# Interface substitutions in a nanobody against a DUF4926 domain-containing protein

The target is a DUF4926 domain-containing protein from Bacteroidota.

Target sequence: MSIYSFKELKLKAGDIIYMQNENGEGITGIFEDYNSSQETFRFQNYSNGKNEIIQIEKLQSISRG

Starting nanobody, numbered sequentially along the chain: QVKLQESGGGLVQPGGSLRLSCASSVPISSILIMGWYRQAPGKQRELVAGIIRSGIIDYADSVKGRFTISRDDAKNTVFLQMNSLTTEDTAVYYCNAVYRSGGEINWYWGQGTQVTVSS

In silico complex, binder last:
């Protein structure tokens, strides 16, 4: 997905997010922060409780939950 | 601060069904995510199904088509309908809630209910 579309969500720490990864698999998480220089964000994955980092361009979709 | 009480577990034959309930001490309309996890002996706890406040539902691949999560806001209760059960579904099932209070997000867990699938 585009960096512009991601930034328009204006996500803040603690926002619940639902996303589809590059394979279309659904992931529920809790947003932590955005790294503009690497175009990545961190979140806590609901399925396993772990903090993960994702490249924005690899997402198919992301929305607020 | 959030108390969760599971019920509905038990012993069932393969191919059978069970319905789990989880009652919440706070309005579930104010809970960000509610879900069911399970843990079999010797295995890590795993997500079974989750429902976001917005209504989006997420299932583990192993239960898709067999399990249904639902909620009743008036009863402050989340349900897990489990159909076509197999021995691999044997586990302790835990209710979970992700809740924001005082600017902090915390995870709350019930004490668990045993589901045993055995012939």
């Amino acid at each position: 997905m585009s960096i512009y579309s991601f930034k328009e969500l204006k996500l803040k720490a603690g926002d619940i997010i639902y996303m589809q990864n590059e394979n279309g698999e659904g992931i529920t998480g809790i947003f932590e922060d955005y790294n503009s220089s690497q175009e990545t964000f961190r979140f806590q994955n609901y399925s396993n409780g772990k903090n993960e980092i994702i490249q924005i361009e690899k997402l198919q979709s992301i929305s607020r939950g | 601060q959030v108390k969760l009480q599971e019920s509905g577990g038990g012993l069932v034959q393969p191919g059978g069904s069970l319905r789990l309930s989880c009652a919440s001490s706070v309005p579930i309309s104010s809970i960000l995510i509610m879900g069911w996890y399970r843990q079999a002996p010797g295995k890590q706890r795993e997500l079974v199904a989750g429902i976001i406040r917005s209504g989006i539902i997420d299932y583990a691949d192993s239960v898709k088509g067999r399990f249904t999560i639902s909620r009743d806001d008036a009863k402050n209760t989340v349900f897990l309908q489990m159909n076509s059960l197999t021995t691999e579904d044997t586990a302790v099932y835990y209710c979970n809630a992700v809740y924001r209070s005082g600017g902090e997000i915390n995870w709350y867990w019930g004490q668990g209910t045993q589901v045993t699938v055995s012939s």

All structures and outcomes here reflect a computed view of the interface rather than laboratory measurements.

## Contacts around target Tyr46, Ile16 and Gly14

Incorporating Gly50→Tyr and Asn96→Phe into the starting nanobody is predicted to reduce affinity sharply. Binder Asn96 originally packs against target Tyr46 and hydrogen bonds to it, while binder Gly50 grazes the same residue. The mutant has no reliable binding mode. Phenylalanine cannot make the hydrogen bond, and two added rings may crowd Tyr46, although their effects cannot be separated. The starting design remains the incumbent.

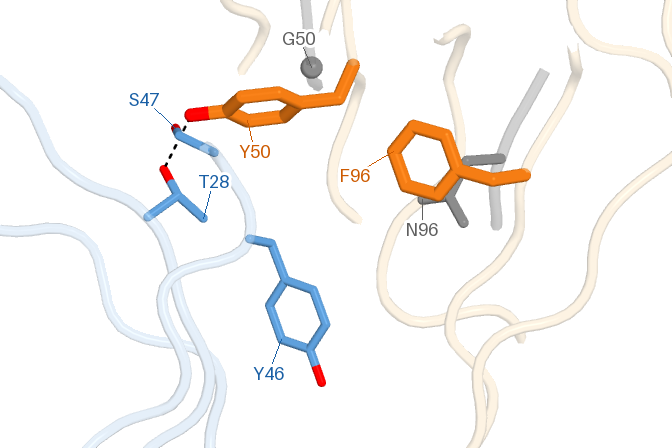
Gly50→Tyr and Asn96→Phe, with old side chains in gray, new ones in orange, and target Thr28, Tyr46 and Ser47 in blue. Each close-up shows one of several predicted models, with close polar atoms joined by dashes; the description keeps to bonds found in a majority of the models.

Between the incumbent and the mutant carrying Leu32→Glu and Gly102→Arg, the better predicted binder is the mutant. In CDR1, Glu32 rests against target Ile16 as leucine did, presumably through its methylene groups. Position 102 in CDR3 makes no persistent target contact as either residue. The contacts therefore do not explain the gain. Both substitutions are carried forward.

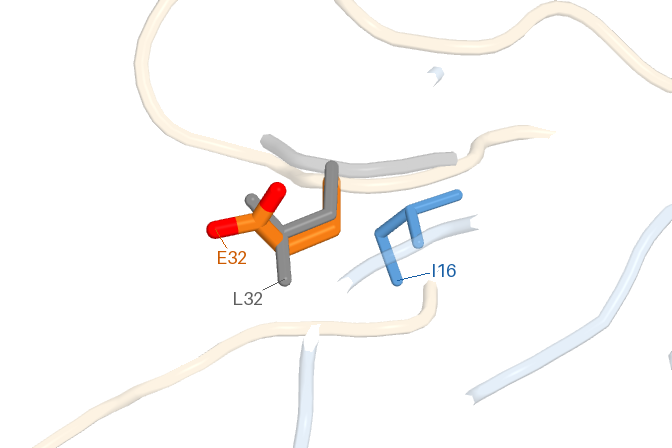
Leu32→Glu beside target Ile16.

Arg100→Lys is expected to leave the nanobody binding about as tightly as before. In CDR3, arginine hydrogen bonds to the backbone of target Gly14, whereas lysine forms a salt bridge with target Asp15. One polar interaction apparently compensates for the other, and the incumbent keeps Arg100.

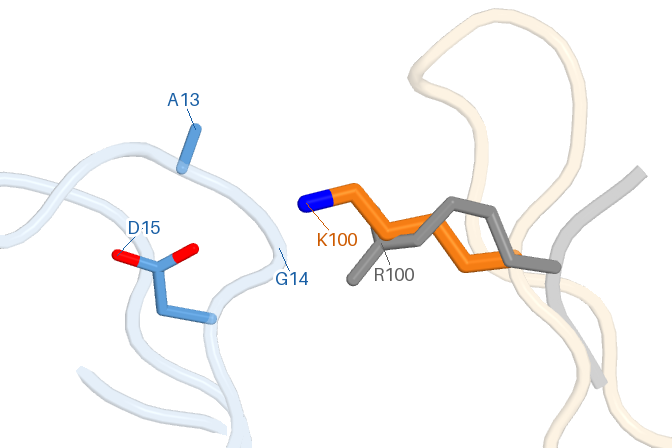
Arg100→Lys near target Ala13, Gly14 and Asp15.

Introducing Ile28→Val and Ile105→Leu is predicted to boost affinity. Binder position 28 has no lasting target contact before or after. In CDR3, Leu105 packs against target Gly14 and Ile30, which isoleucine only brushes. Elsewhere, binder Ile33 gains contact with target Thr28, while binder Trp107 loses its packing against target Ile30 and its hydrogen bond to target Gln44. Leucine branches farther from the backbone and may reach this patch more easily, but its contribution is not isolated. Both substitutions enter the incumbent.

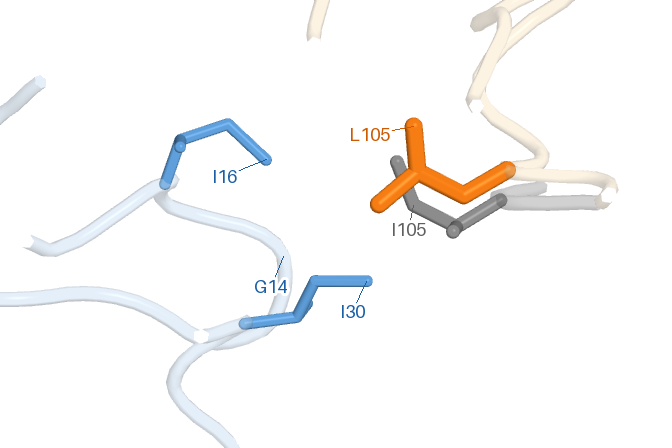
Ile105→Leu with target Gly14, Ile16 and Ile30.

## Aliphatic contacts of CDR2 and CDR3

Of the incumbent and the mutant with Ile52→Tyr and Leu105→Tyr, the incumbent is predicted to bind far better and is retained. Its Ile52, in CDR2, lies against target Ile16, Tyr18, Thr28 and Gly65, and its Leu105 covers target Gly14 and Ile30. The mutant cannot be placed on the target with confidence. A bulky phenol ring may fit poorly at either site or at both.

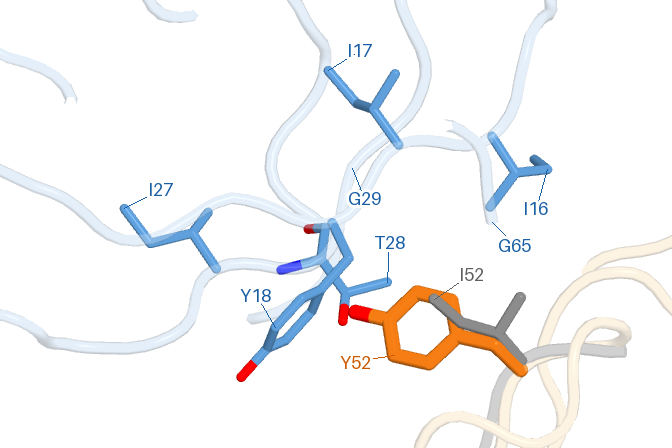
Ile52→Tyr laid onto the earlier design's pose, near target Ile16, Tyr18, Thr28 and Gly65.

Ile52→Leu is expected to leave the nanobody binding more tightly. Leucine preserves the packing against target Ile16, Thr28 and Gly65 but gives up Tyr18. Binder Ile33 also loses contact with target Thr28, as does binder Trp107 with target Gly49. These losses do not account for the improvement, but since the two isomers share size and chemistry, a better match of shape is plausible. Leu52 is carried forward.

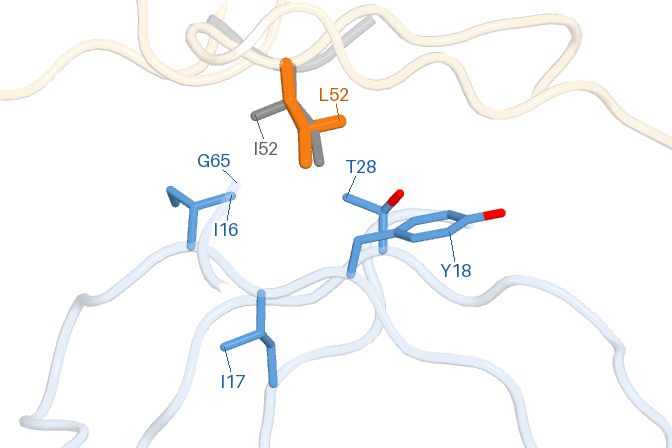
Ile52→Leu among target Ile16, Tyr18, Thr28 and Gly65.

Incorporating Leu52→Trp greatly lowers the predicted affinity. Tryptophan still touches target Ile16 but leaves Thr28 and Gly65, instead packing against target Tyr46 and hydrogen bonding to it. The nanobody shifts, so that framework Tyr37 and Arg45 engage target Asn48, and framework Leu47 forms a backbone hydrogen bond with target Ser47. Meanwhile, binder Glu32 and Ile33 lose target Ile16, and the backbone of binder Gly35 loses its hydrogen bond to Tyr46. The indole seems too large for the original arrangement, and the new contacts apparently do not make up for those lost. Leu52 stays.

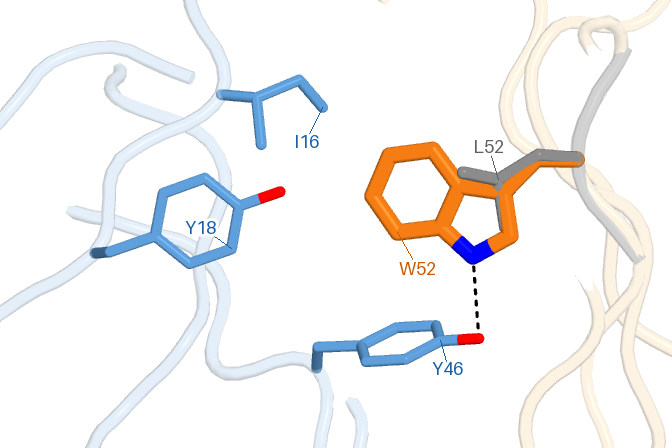
Leu52→Trp with target Ile16, Tyr18 and Tyr46, the old binder laid onto the new pose.

Between the incumbent and the mutant bearing Ile57→Leu and Leu105→Ile, neither is predicted to be the better binder. Position 57 in CDR2 only skims target Tyr18 in both. Ile105 keeps contact with target Gly14 but loses Ile30. This tolerance cautions against crediting the earlier gain to Leu105 alone. The incumbent is unchanged.

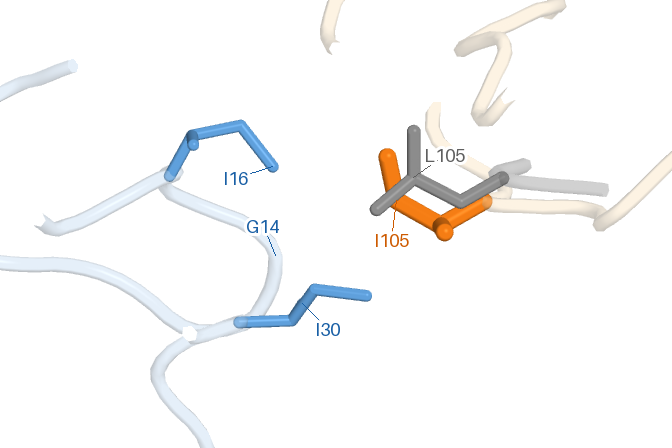
Leu105→Ile near target Gly14, Ile16 and Ile30.

## Polar and aromatic contacts across the loops

Asp58→Ile with Arg100→Gly is expected to leave the nanobody binding much less tightly. In CDR2, Asp58 packs against target Tyr18 and hydrogen bonds to target Thr28, while binder Arg100 bonds to the backbone of target Gly14. Neither replacement can form a side-chain hydrogen bond, and glycine may also loosen CDR3. Either change could explain why no dependable complex emerges, and neither is kept.

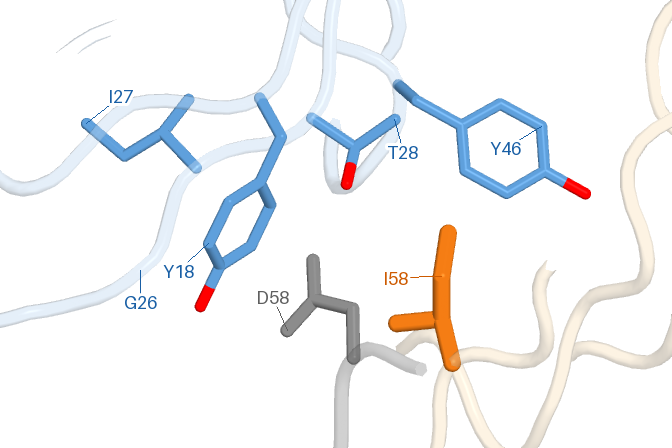
Asp58→Ile with target Tyr18, Thr28 and Tyr46.

Introducing Ile56→Tyr and Arg100→Asn is predicted to cut affinity steeply. The incumbent sets Ile56 of CDR2 against target Tyr18 and extends Arg100 to target Gly14, whereas the mutant's placement is uncertain. Asparagine may be too short to reach as arginine and lysine do, or tyrosine too bulky beside Tyr18. The incumbent stands.

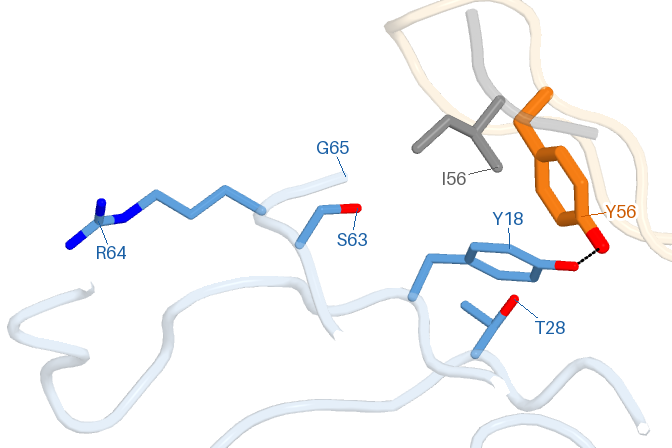
Ile56→Tyr near target Tyr18, Ser63, Arg64 and Gly65.

Of the incumbent and the mutant with Ile33→Val and Trp107→Phe, the better modelled binder by a wide margin is the incumbent. Its Ile33, in CDR1, bridges target Ile16 and Tyr46, and its Trp107, in CDR3, spans target Ile30, Gln44 and Tyr46. Both replacements are smaller and may leave gaps around Tyr46. The mutant lacks a well-defined binding mode and is set aside.

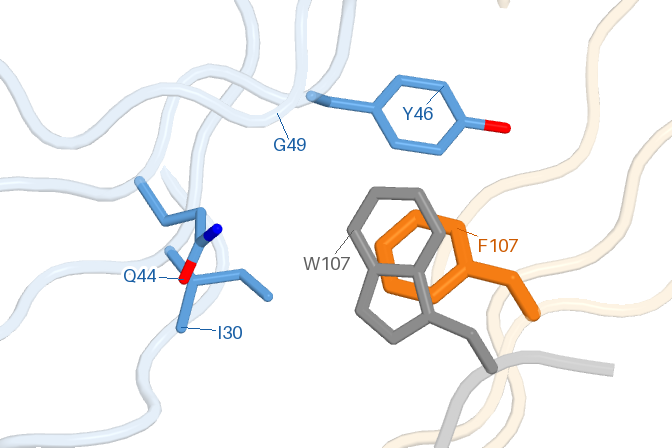
Trp107→Phe beside target Ile30, Gln44, Tyr46 and Gly49.

Glu32→Trp together with Trp107→Phe is expected to leave binding far weaker. The pair puts a large ring where binder Glu32 meets target Ile16 and shrinks the ring over target Ile30, Gln44 and Tyr46. No reliable placement results, and the incumbent is kept. Trp107→Phe is shared with the preceding mutant, which casts suspicion on it without isolating its effect.

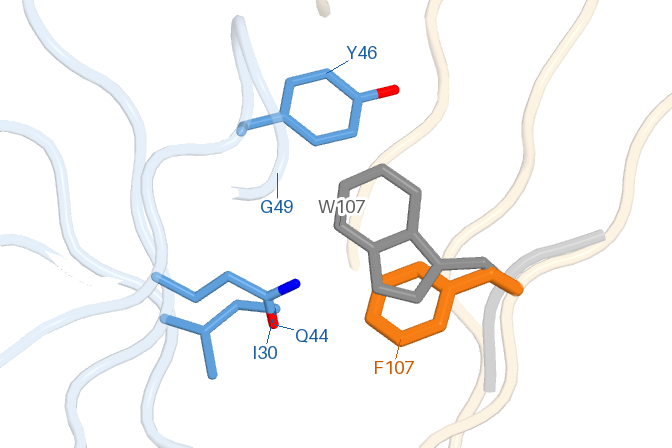
Trp107→Phe laid onto the earlier design's pose, with target Ile30, Gln44, Tyr46 and Gly49.

## The strand face at target Ile16, Tyr18 and Thr28

Incorporating Leu52→Asn is predicted to reduce affinity severely. Leucine sits against target Ile16, Thr28 and Gly65, but the asparagine mutant has no convincing bound orientation. Because the side chains are similar in shape, the likely cost is a polar amide in a site that prefers hydrocarbon. Leu52 is retained.

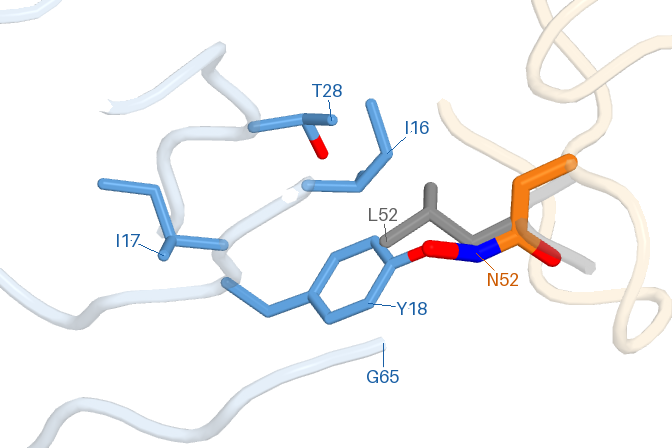
Leu52→Asn among target Ile16, Tyr18, Thr28 and Gly65.

Between the incumbent and the mutant carrying Met34→Tyr and Ile56→Arg, the predictions strongly favor the incumbent as the binder. Its Met34, in CDR1, has only a glancing contact with target Tyr46, while its Ile56 leans on target Tyr18. The mutant's position on the target is unresolved. Tyr34 might disturb the nanobody's own packing, or the charged Arg56 might replace a hydrophobic contact poorly. Neither is adopted.

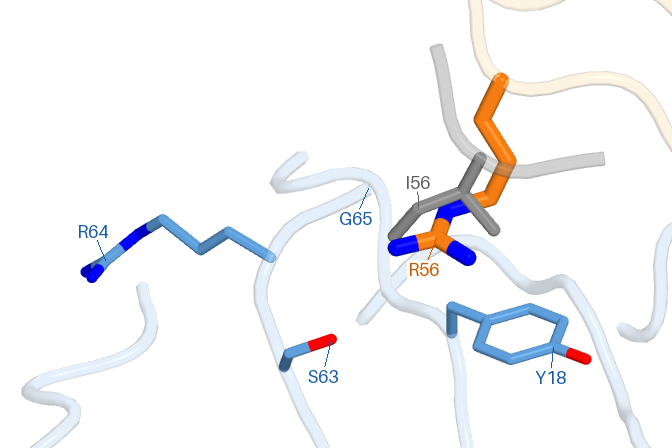
Ile56→Arg near target Tyr18, Ser63, Arg64 and Gly65.

Ser54→Gln with Asp58→Asn is expected to leave the nanobody binding far less tightly. In CDR2, Gln54 keeps serine's contact with target Gly65 and adds a hydrogen bond to its backbone. Asn58 still bonds to target Thr28 but no longer packs against target Tyr18, and binder Leu105 loses target Gly14. These modest changes hardly explain so large a drop, although the loss of aspartate's charge may matter. The incumbent remains.

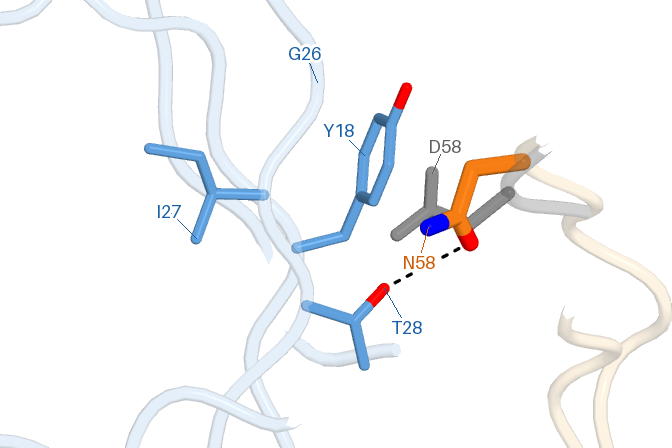
Asp58→Asn with target Tyr18, Gly26, Ile27 and Thr28.

Introducing Leu52→Thr greatly reduces the computed affinity. Threonine only grazes target Ile16, Thr28 and Gly65, where leucine packs. Nearby, binder Ser54 loses target Gly65 and binder Asp58 loses target Tyr18. The shorter, more polar side chain probably underfills the site and loosens neighboring CDR2 contacts. Leu52 stays.

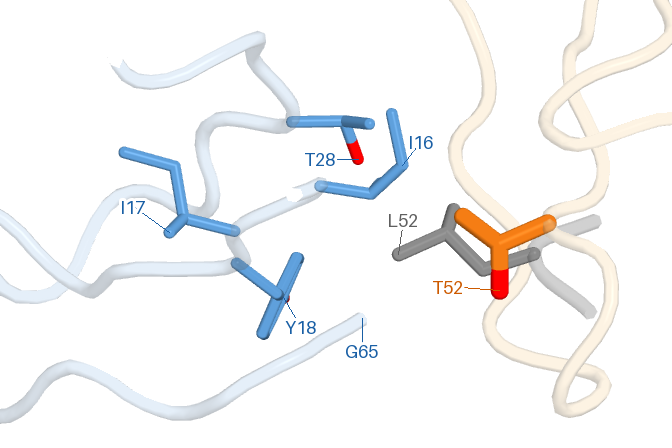
Leu52→Thr among target Ile16, Tyr18, Thr28 and Gly65.

Of the incumbent and the mutant with Ile33→Met and Ile56→Tyr, the incumbent is by far the better predicted binder. Its Ile33 contacts target Ile16 and Tyr46, and its Ile56 contacts target Tyr18, while the mutant yields no trustworthy complex. Compact branched side chains may suit these sites better than a flexible methionine or a large ring, although either substitution could be responsible. Neither is carried forward.

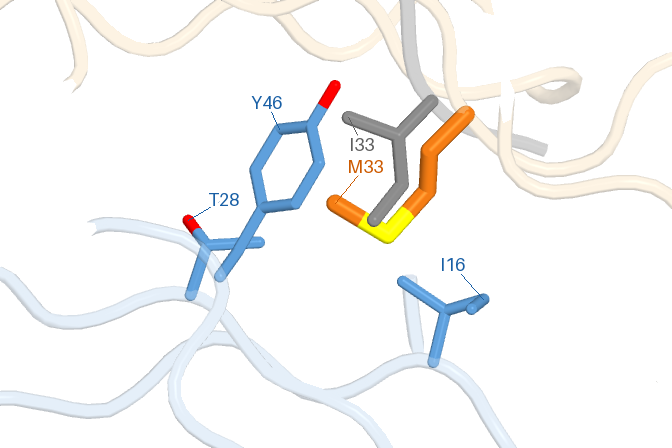
Ile33→Met beside target Ile16, Thr28 and Tyr46.

## The whole interface

The best design overall carries Ile28→Val, Leu32→Glu, Ile52→Leu, Gly102→Arg and Ile105→Leu. It is predicted to bind far better than the starting nanobody, with a confidently modelled interface.

Final sequence: QVKLQESGGGLVQPGGSLRLSCASSVPVSSIEIMGWYRQAPGKQRELVAGILRSGIIDYADSVKGRFTISRDDAKNTVFLQMNSLTTEDTAVYYCNAVYRSRGELNWYWGQGTQVTVSS

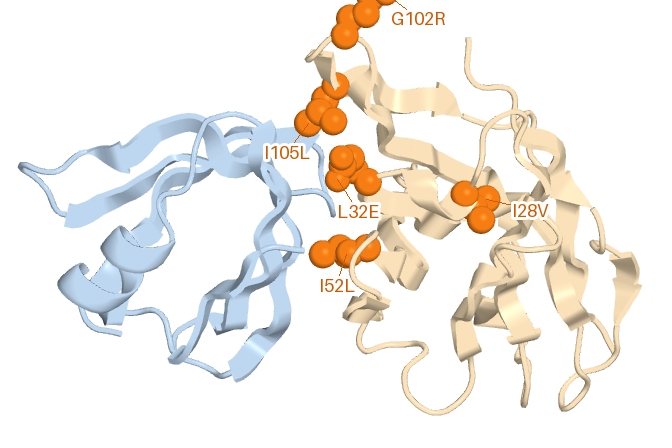
The final complex, with the target in pale blue, the nanobody in pale orange and side chains that differ from the start as orange spheres.

The predictions favor a binder that surrounds target Tyr46. Binder Ile33, Tyr37, Leu47, Asn96, Val98 and Trp107 pack around it, with hydrogen bonds from Tyr37, Asn96 and the Gly35 backbone. Mutants that add rings at binder positions 50 and 96, or shrink positions 33 and 107, fare much worse.

The clearest preference is at binder position 52, facing target Ile16, Thr28 and Gly65. The predictions favor a medium-sized aliphatic side chain there, with leucine ahead of isoleucine, and strongly disfavor tryptophan, asparagine and threonine. Near target Gly14, they accept arginine or lysine at binder position 100 and leucine or isoleucine at 105. They also favor keeping binder Ile56 against target Tyr18 and binder Asp58 bonded to target Thr28, although that evidence comes only from paired substitutions.

The main change to avoid is added aromatic bulk at this interface, since every mutant that introduces a ring at a nonaromatic position is predicted to bind far more weakly.